Scientist: How does the starting design, a 92-residue minibinder, sit on its target, the ferric uptake regulation protein?

Target: MGMVTEYDTALDILKKSAFKVTKQRMDLLKYLATFEENYVSVIDVDHYMQDIYPNASHATTYRNIKEFTQLGLLEQRLDNGQLYVKFQCDFHSPHHGHFICQNCGRVIKIESPIDDHLESQLTDYVVLGYKLEIYGLCNLCRNDDQVTD

Starting design: EILEDIDESLEYYIGLDDDGKEILIIFFEVEDEDDGRYYIFTLLIKRLGKNTFEVEEAEYDEDDDDDEFEIFEASLDEISEKIKELIKEALQ

Folding the sequences together gives this model.
Amino acid sequence: MGMVTEYDTALDILKKSAFKVTKQRMDLLKYLATFEENYVSVIDVDHYMQDIYPNASHATTYRNIKEFTQLGLLEQRLDNGQLYVKFQCDFHSPHHGHFICQNCGRVIKIESPIDDHLESQLTDYVVLGYKLEIYGLCNLCRNDDQVTD
Amino acid sequence: EILEDIDESLEYYIGLDDDGKEILIIFFEVEDEDDGRYYIFTLLIKRLGKNTFEVEEAEYDEDDDDDEFEIFEASLDEISEKIKELIKEALQ
Repeated sequence: MGMVTEYDTALDILKKSAFKVTKQRMDLLKYLATFEENYVSVIDVDHYMQDIYPNASHATTYRNIKEFTQLGLLEQRLDNGQLYVKFQCDFHSPHHGHFICQNCGRVIKIESPIDDHLESQLTDYVVLGYKLEIYGLCNLCRNDDQVTD
Repeated sequence: EILEDIDESLEYYIGLDDDGKEILIIFFEVEDEDDGRYYIFTLLIKRLGKNTFEVEEAEYDEDDDDDEFEIFEASLDEISEKIKELIKEALQ
């Protein structure tokens, strides 16, 4: 039995969906999986797909990203007017947090259950999910970034 | 102006290209209730000038592996009319 990659898991989800499995969609998923825990700009994704499919519309890339997000395969984030996407690394539990290094962009997945104080603020609400993002400097950048303090 | 024509039920993105120019992408989703087929119309709109825009209109049909698309230049009024037309189809 070979390794089960995040791509293989995402492809299985796509196959079980109502969406068609096309060569372009498989190539897009493979590309996104190479970034693992990191966000990539949608403009860069579009450039990559246009490079390998020069006759395809730009809309194809954006449509596939929208559909993959609907399936839970991607997370989206807007930063300074730019759209970014990240391959979903935990398909069975979308309730998790990320630490994001402001210097190098490294993303580390963290477990972040809602504590009792947060739940008490939402007593009359139904919580369907949450996202937690923590920004700072990773262990490598804190050592290298002493000059920029 | 363009955003005034967008129904709250439609999905859209606003982003920037490499030159820092705004890109507006609008999706019009229609599901045929008889056979469950999924139709997606996408407009990708870039500003070229004061009242000149490059518009990419793409249509995806579940039975087709590739999007069919056209690229054309349009004024703001022409884009507004196109959006209204697609909204009408999406709501039918």

Colleague: All structures and binding effects here are computed rather than measured. The binder lays its strands against the target's helices and loops. Its Ile25, Phe27 and Leu44 gather around target Tyr62, while its Phe27, Ile40 and Tyr60 lie against target Arg63. Binder acids meet positive charges on the target: Glu11 and Glu29 pair with Lys66, Asp65 with Lys20, and Asp67 with Arg63.

Scientist: What are E11T, L16Q and I40Y likely to do to binding?

Colleague: Likely nothing. Binder Thr11 still touches target Lys66 without the salt bridge, and Tyr40 loses the contact with target Arg63. Binder Gln16 gains a backbone hydrogen bond to target Gly81 and rests against Gln82. Gains may offset losses, and the starting design stays.

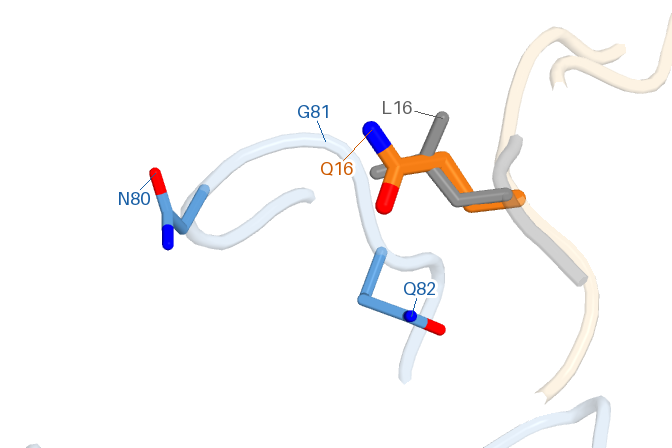
L16Q beside target Asn80, Gly81 and Gln82, with the old side chain gray, the new one orange and target residues blue. The close-ups each come from a single predicted structure, whose polar contacts are dashed; the text follows the consensus of the predictions, so the two can differ.

Scientist: I'm thinking about D18E, I23L and D64T. Worth it?

Colleague: Not for binding; no change is expected, so they aren't kept. Binder Glu18 preserves the hydrogen bond to target His47 and also reaches Ile43. Binder Leu23 only grazes target Tyr62, and Thr64 gives up a faint contact with target Lys20.

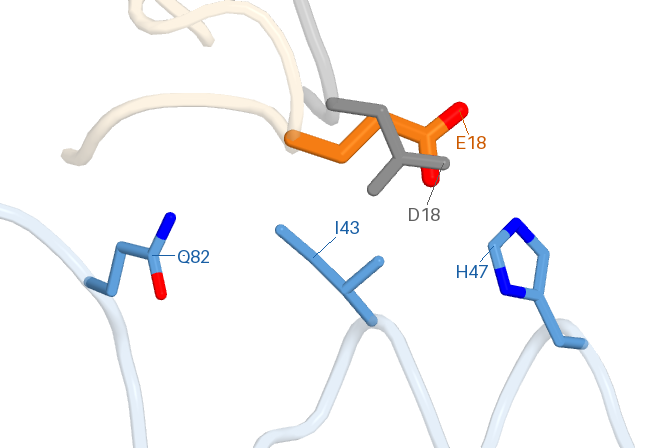
D18E with target Ile43, His47 and Gln82.

Scientist: Are I40E and Y60D bad news for binding?

Colleague: Yes, predicted binding suffers. Binder Ile40 and Tyr60 both lay against target Arg63, and the tyrosine hydrogen-bonded to target Arg25. Acids might seem suited to arginines, but losing nonpolar cover may cost more. The mutant can't be placed reliably, so that remains an inference.

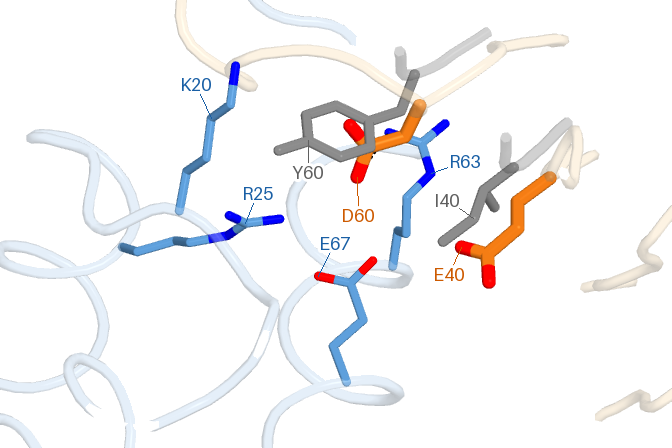
Y60D and I40E with target Lys20, Arg25, Arg63 and Glu67.

Scientist: Could E29D, Y38M, E56F and D63F boost binding?

Colleague: No, they are predicted to reduce it, and the new contacts are uncertain. Binder Glu56 hydrogen-bonded to target Ser57 and the backbone of His58 and Ala59, which phenylalanine's side chain cannot do. Shortening binder Glu29 may also strain its salt bridge to target Lys66. No one substitution can be blamed.

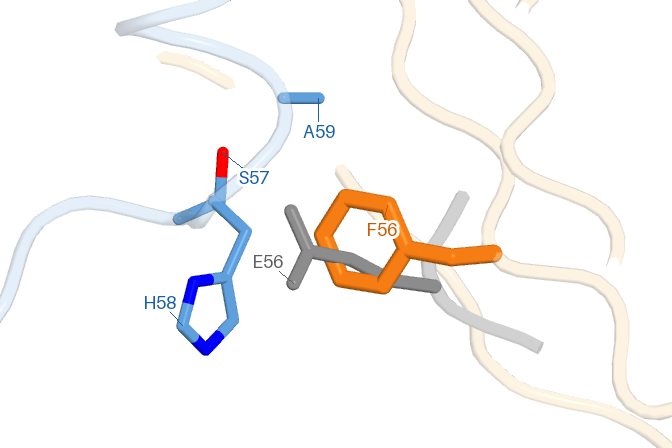
E56F with target Ser57, His58 and Ala59.

Scientist: Tell me what L16Q and E56D do to affinity.

Colleague: They lower it, by prediction, and leave no dependable placement. L16Q appeared earlier in a neutral mutant, so suspicion falls on E56D. Aspartate may bring its charge to the interface yet fall short of the target backbone that glutamate reached.

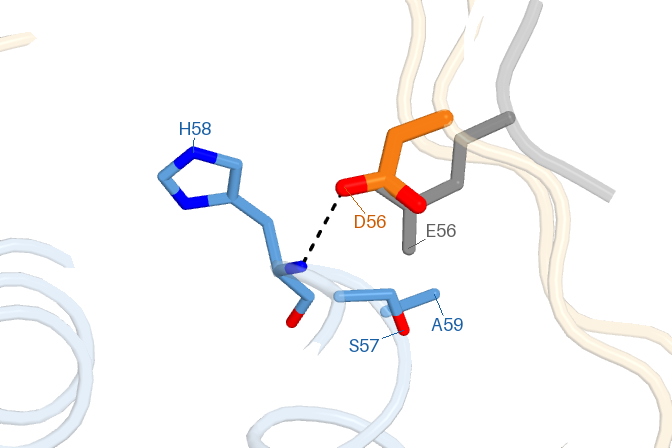
E56D with target Ser57, His58 and Ala59.

Scientist: What are I14L, D18L, I25L and D66R likely to do?

Colleague: They are expected to diminish binding. Binder Leu18 cannot keep aspartate's hydrogen bond to target His47, and Leu25 reshapes a contact with target Tyr62. Binder positions 14 and 66 only skimmed the target. Without a trustworthy structure for this mutant, the cause stays open.

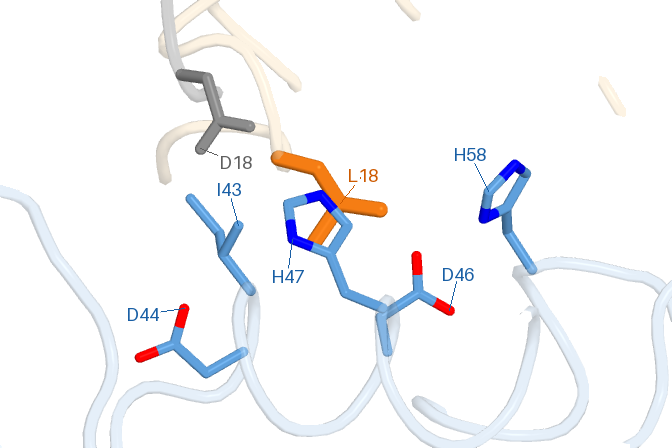
D18L laid onto the earlier design's pose, with target Ile43, Asp44, Asp46, His47 and His58.

Scientist: Would I14V with D67E be worth it?

Colleague: Probably, yes. A gain in binding is predicted, making this the best design so far. Binder Glu67 keeps the salt bridge to target Arg63 and the hydrogen bond to Thr60, and adds one to Ser57. Binder Val14, like isoleucine, just brushes target Leu78 and Gly81. The acid's longer reach is a plausible explanation, though the substitutions aren't separated.

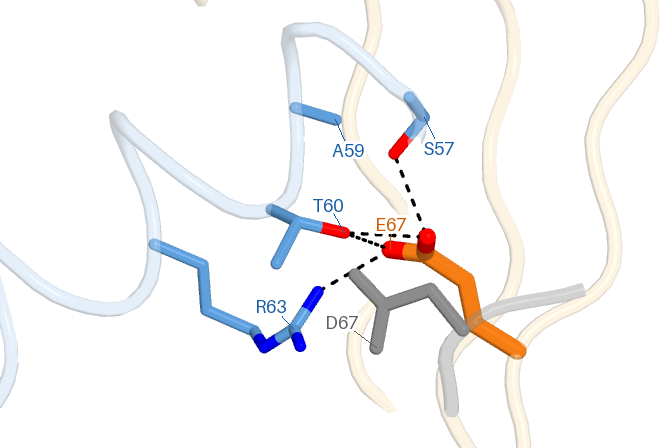
D67E with target Ser57, Ala59, Thr60 and Arg63.

Scientist: Frankly, are Y13L and F41V bad news?

Colleague: No, good news: modelled binding rises, and both carry forward. Binder Tyr13 touched target Tyr62, Lys66 and Leu83 and hydrogen-bonded to Gln76. Leucine keeps only Leu83, and binder position 41 has no lasting contact either way, so these contacts don't explain the gain. Elsewhere, binder Glu62 now engages target Phe19, Lys20 and Arg25, perhaps reflecting a shift in seating.

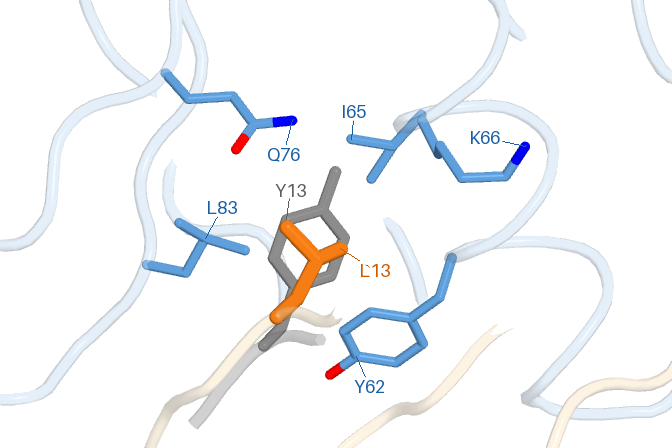
Y13L with target Tyr62, Ile65, Lys66, Gln76 and Leu83.

Scientist: Could L16I, F27L, I40A and Y60M strengthen binding?

Colleague: No, predicted binding falls sharply, with no reliable placement. Binder Phe27 spanned target Tyr62, Arg63 and Lys66, and binder Ile40 and Tyr60 also flanked that arginine. Trimming them together probably strips away central packing. Binder Leu16's fit against target Gly81 and Gln82 may suffer too.

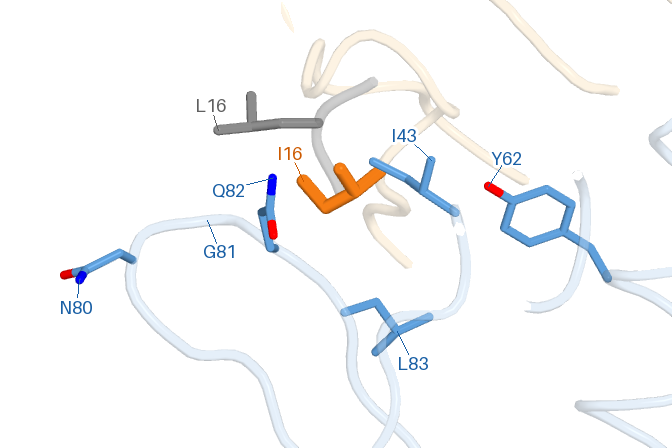
L16I laid onto the earlier design's pose, with target Ile43, Tyr62, Asn80, Gly81, Gln82 and Leu83.

Scientist: Tell me what I25V and F53Y do to affinity.

Colleague: They raise computed affinity, giving the best design so far. Binder Val25 meets target Tyr62 as isoleucine did, and binder Leu13 now reaches that ring too. The smaller valine may let it settle closer. Binder position 53 makes no persistent contact before or after, but could act through the fold.

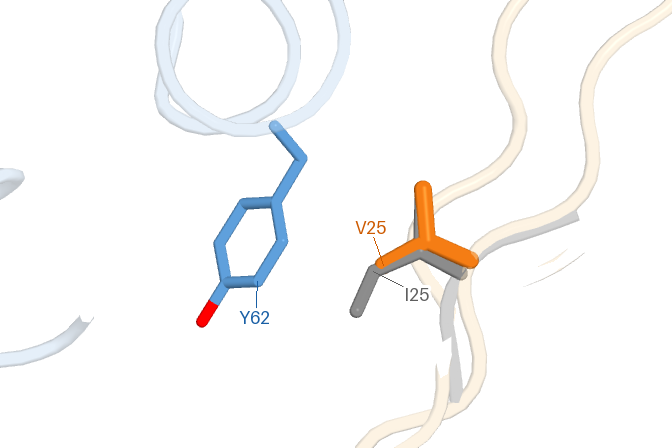
I25V with target Tyr62.

Scientist: What are D18E and I40T likely to do to binding?

Colleague: Likely nothing, and neither is kept. Binder Glu18 again holds target His47 and adds Ile43, while Thr40 takes over isoleucine's contact with target Arg63. Threonine's similar branched shape may be enough there.

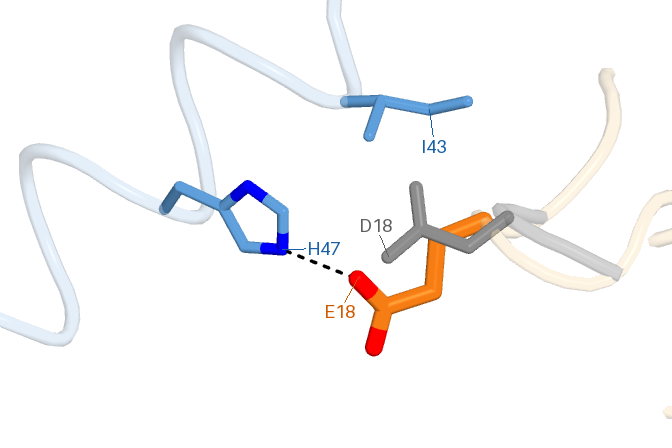
D18E with target Ile43 and His47.

Scientist: How about D18Y and F69Q? Worth it?

Colleague: Probably not; binding is predicted to fall. Binder Tyr18 trades the bond to target His47 for bonds to Asp44 and the backbone of Ile43. Binder Gln69 still touches target Ser57 but loses Ala56, which the phenylalanine covered. Either loss could matter, despite the new hydrogen bonds.

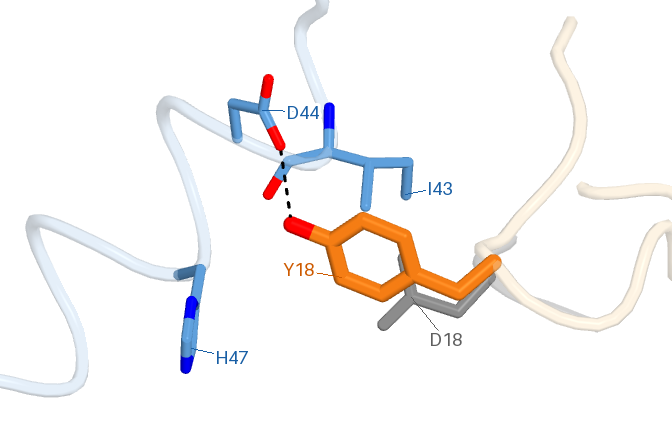
D18Y with target Ile43, Asp44 and His47.

Scientist: Are E22K, D64S and A90E bad news for binding?

Colleague: No, predicted binding rises, and all three carry forward. Binder positions 22 and 90 have no stable contact with the target, and Ser64 grazes target Lys20 as aspartate did. Binder Ile23 newly leans on target Tyr62, but the substituted residues' own contacts don't explain the improvement.

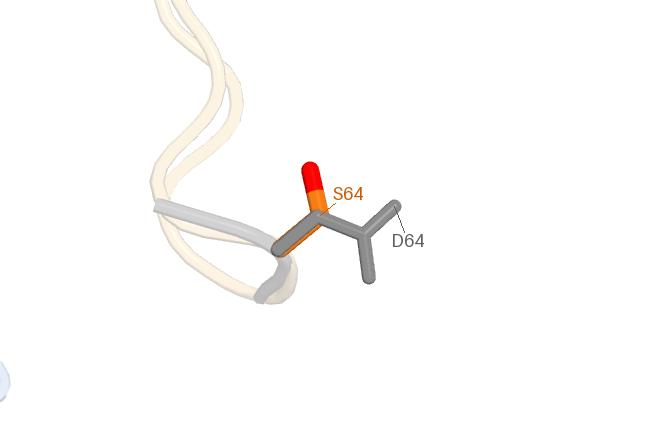
D64S, with no target residue close enough to be drawn.

Scientist: Could D65E and E67K boost binding?

Colleague: No, a large drop is predicted. Binder Glu65 touches target Thr22 just as aspartate did. Binder Lys67, however, loses the salt bridge to target Arg63 and the bonds to Ser57 and Thr60, and merely brushes Gln24. Binder Glu62 also lets go of target Phe19, Lys20 and Arg25. The likeliest cause is a positive charge facing an already positive patch.

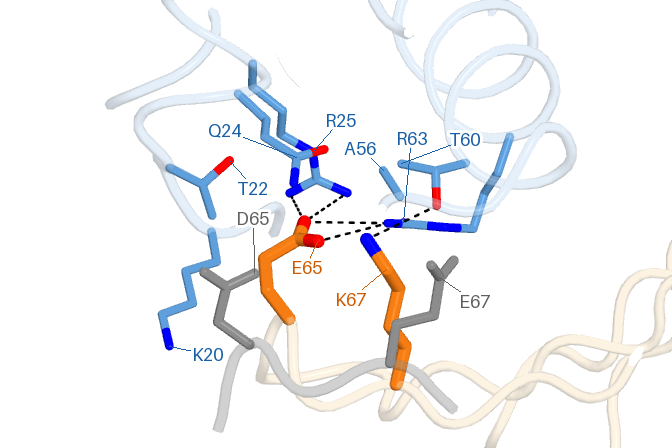
D65E and E67K with target Lys20, Thr22, Gln24, Arg25, Ala56, Thr60 and Arg63.

Scientist: Tell me what D18E, I23L, D34E and E56L do to affinity.

Colleague: They raise predicted affinity and are kept. Binder Leu56 gives up glutamate's bonds to the backbone of target His58 and Ala59 but stays against Ser57. Meanwhile, binder Leu44 gains target Ala59, and binder Glu67 bonds to the backbone of target Ser57. Binder Glu18 and Leu23 retain target His47 and Tyr62 respectively, and position 34 remains without a steady partner.

D18E and I23L appeared earlier in a neutral mutant, which points toward E56L without isolating it. Leucine may fit where phenylalanine is too bulky and aspartate leaves a charge poorly satisfied.

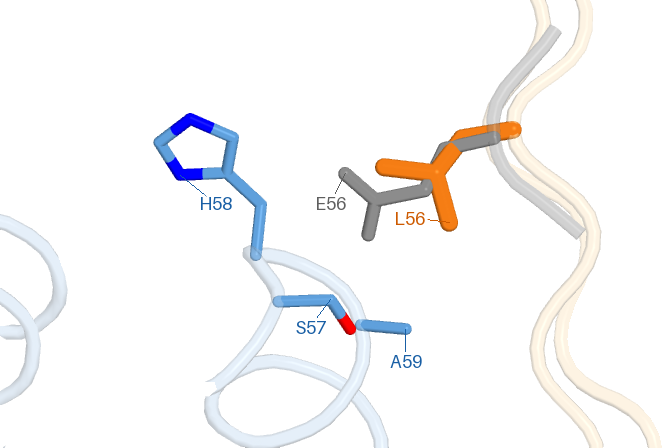
E56L with target Ser57, His58 and Ala59.

Scientist: Which design is best overall?

Colleague: That last mutant, which is predicted to bind far better than the start, with a confidently modelled interface. It carries Y13L, I14V, D18E, E22K, I23L, I25V, D34E, F41V, F53Y, E56L, D64S, D67E and A90E.

Final design: EILEDIDESLEYLVGLDEDGKKLLVIFFEVEDEEDGRYYIVTLLIKRLGKNTYEVLEAEYDEDSDDEEFEIFEASLDEISEKIKELIKEELQ

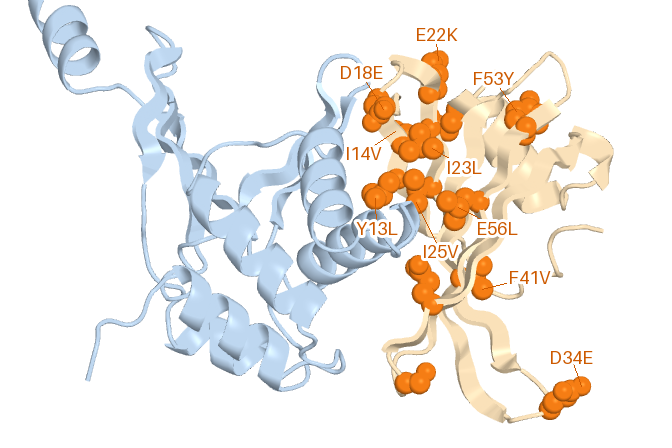
The final complex, with the target pale blue, the binder pale orange and side chains that differ from the start as orange spheres.

Scientist: So what does this target want from a binder?

Colleague: The predictions favor a nonpolar center with acids around it. Binder Leu23, Val25, Phe27 and Leu44 surround target Tyr62, while binder Phe27, Ile40 and Tyr60 cover target Arg63. Position 40 seems forgiving, since tyrosine and threonine each appear there in neutral mutants. Leucine suits binder positions 13 and 56, even at the price of hydrogen bonds.

Among the acids, they favor glutamate at binder position 67, reaching target Ser57, Thr60 and Arg63, and at 62, pairing with target Arg25. Either aspartate or glutamate at binder position 18 holds target His47.

They disfavor a positive charge at binder position 67, shrinking 27, 40 and 60 together, aspartate or phenylalanine at 56, and leucine or tyrosine at 18. Every mutant combines substitutions, so each of these preferences is an inference.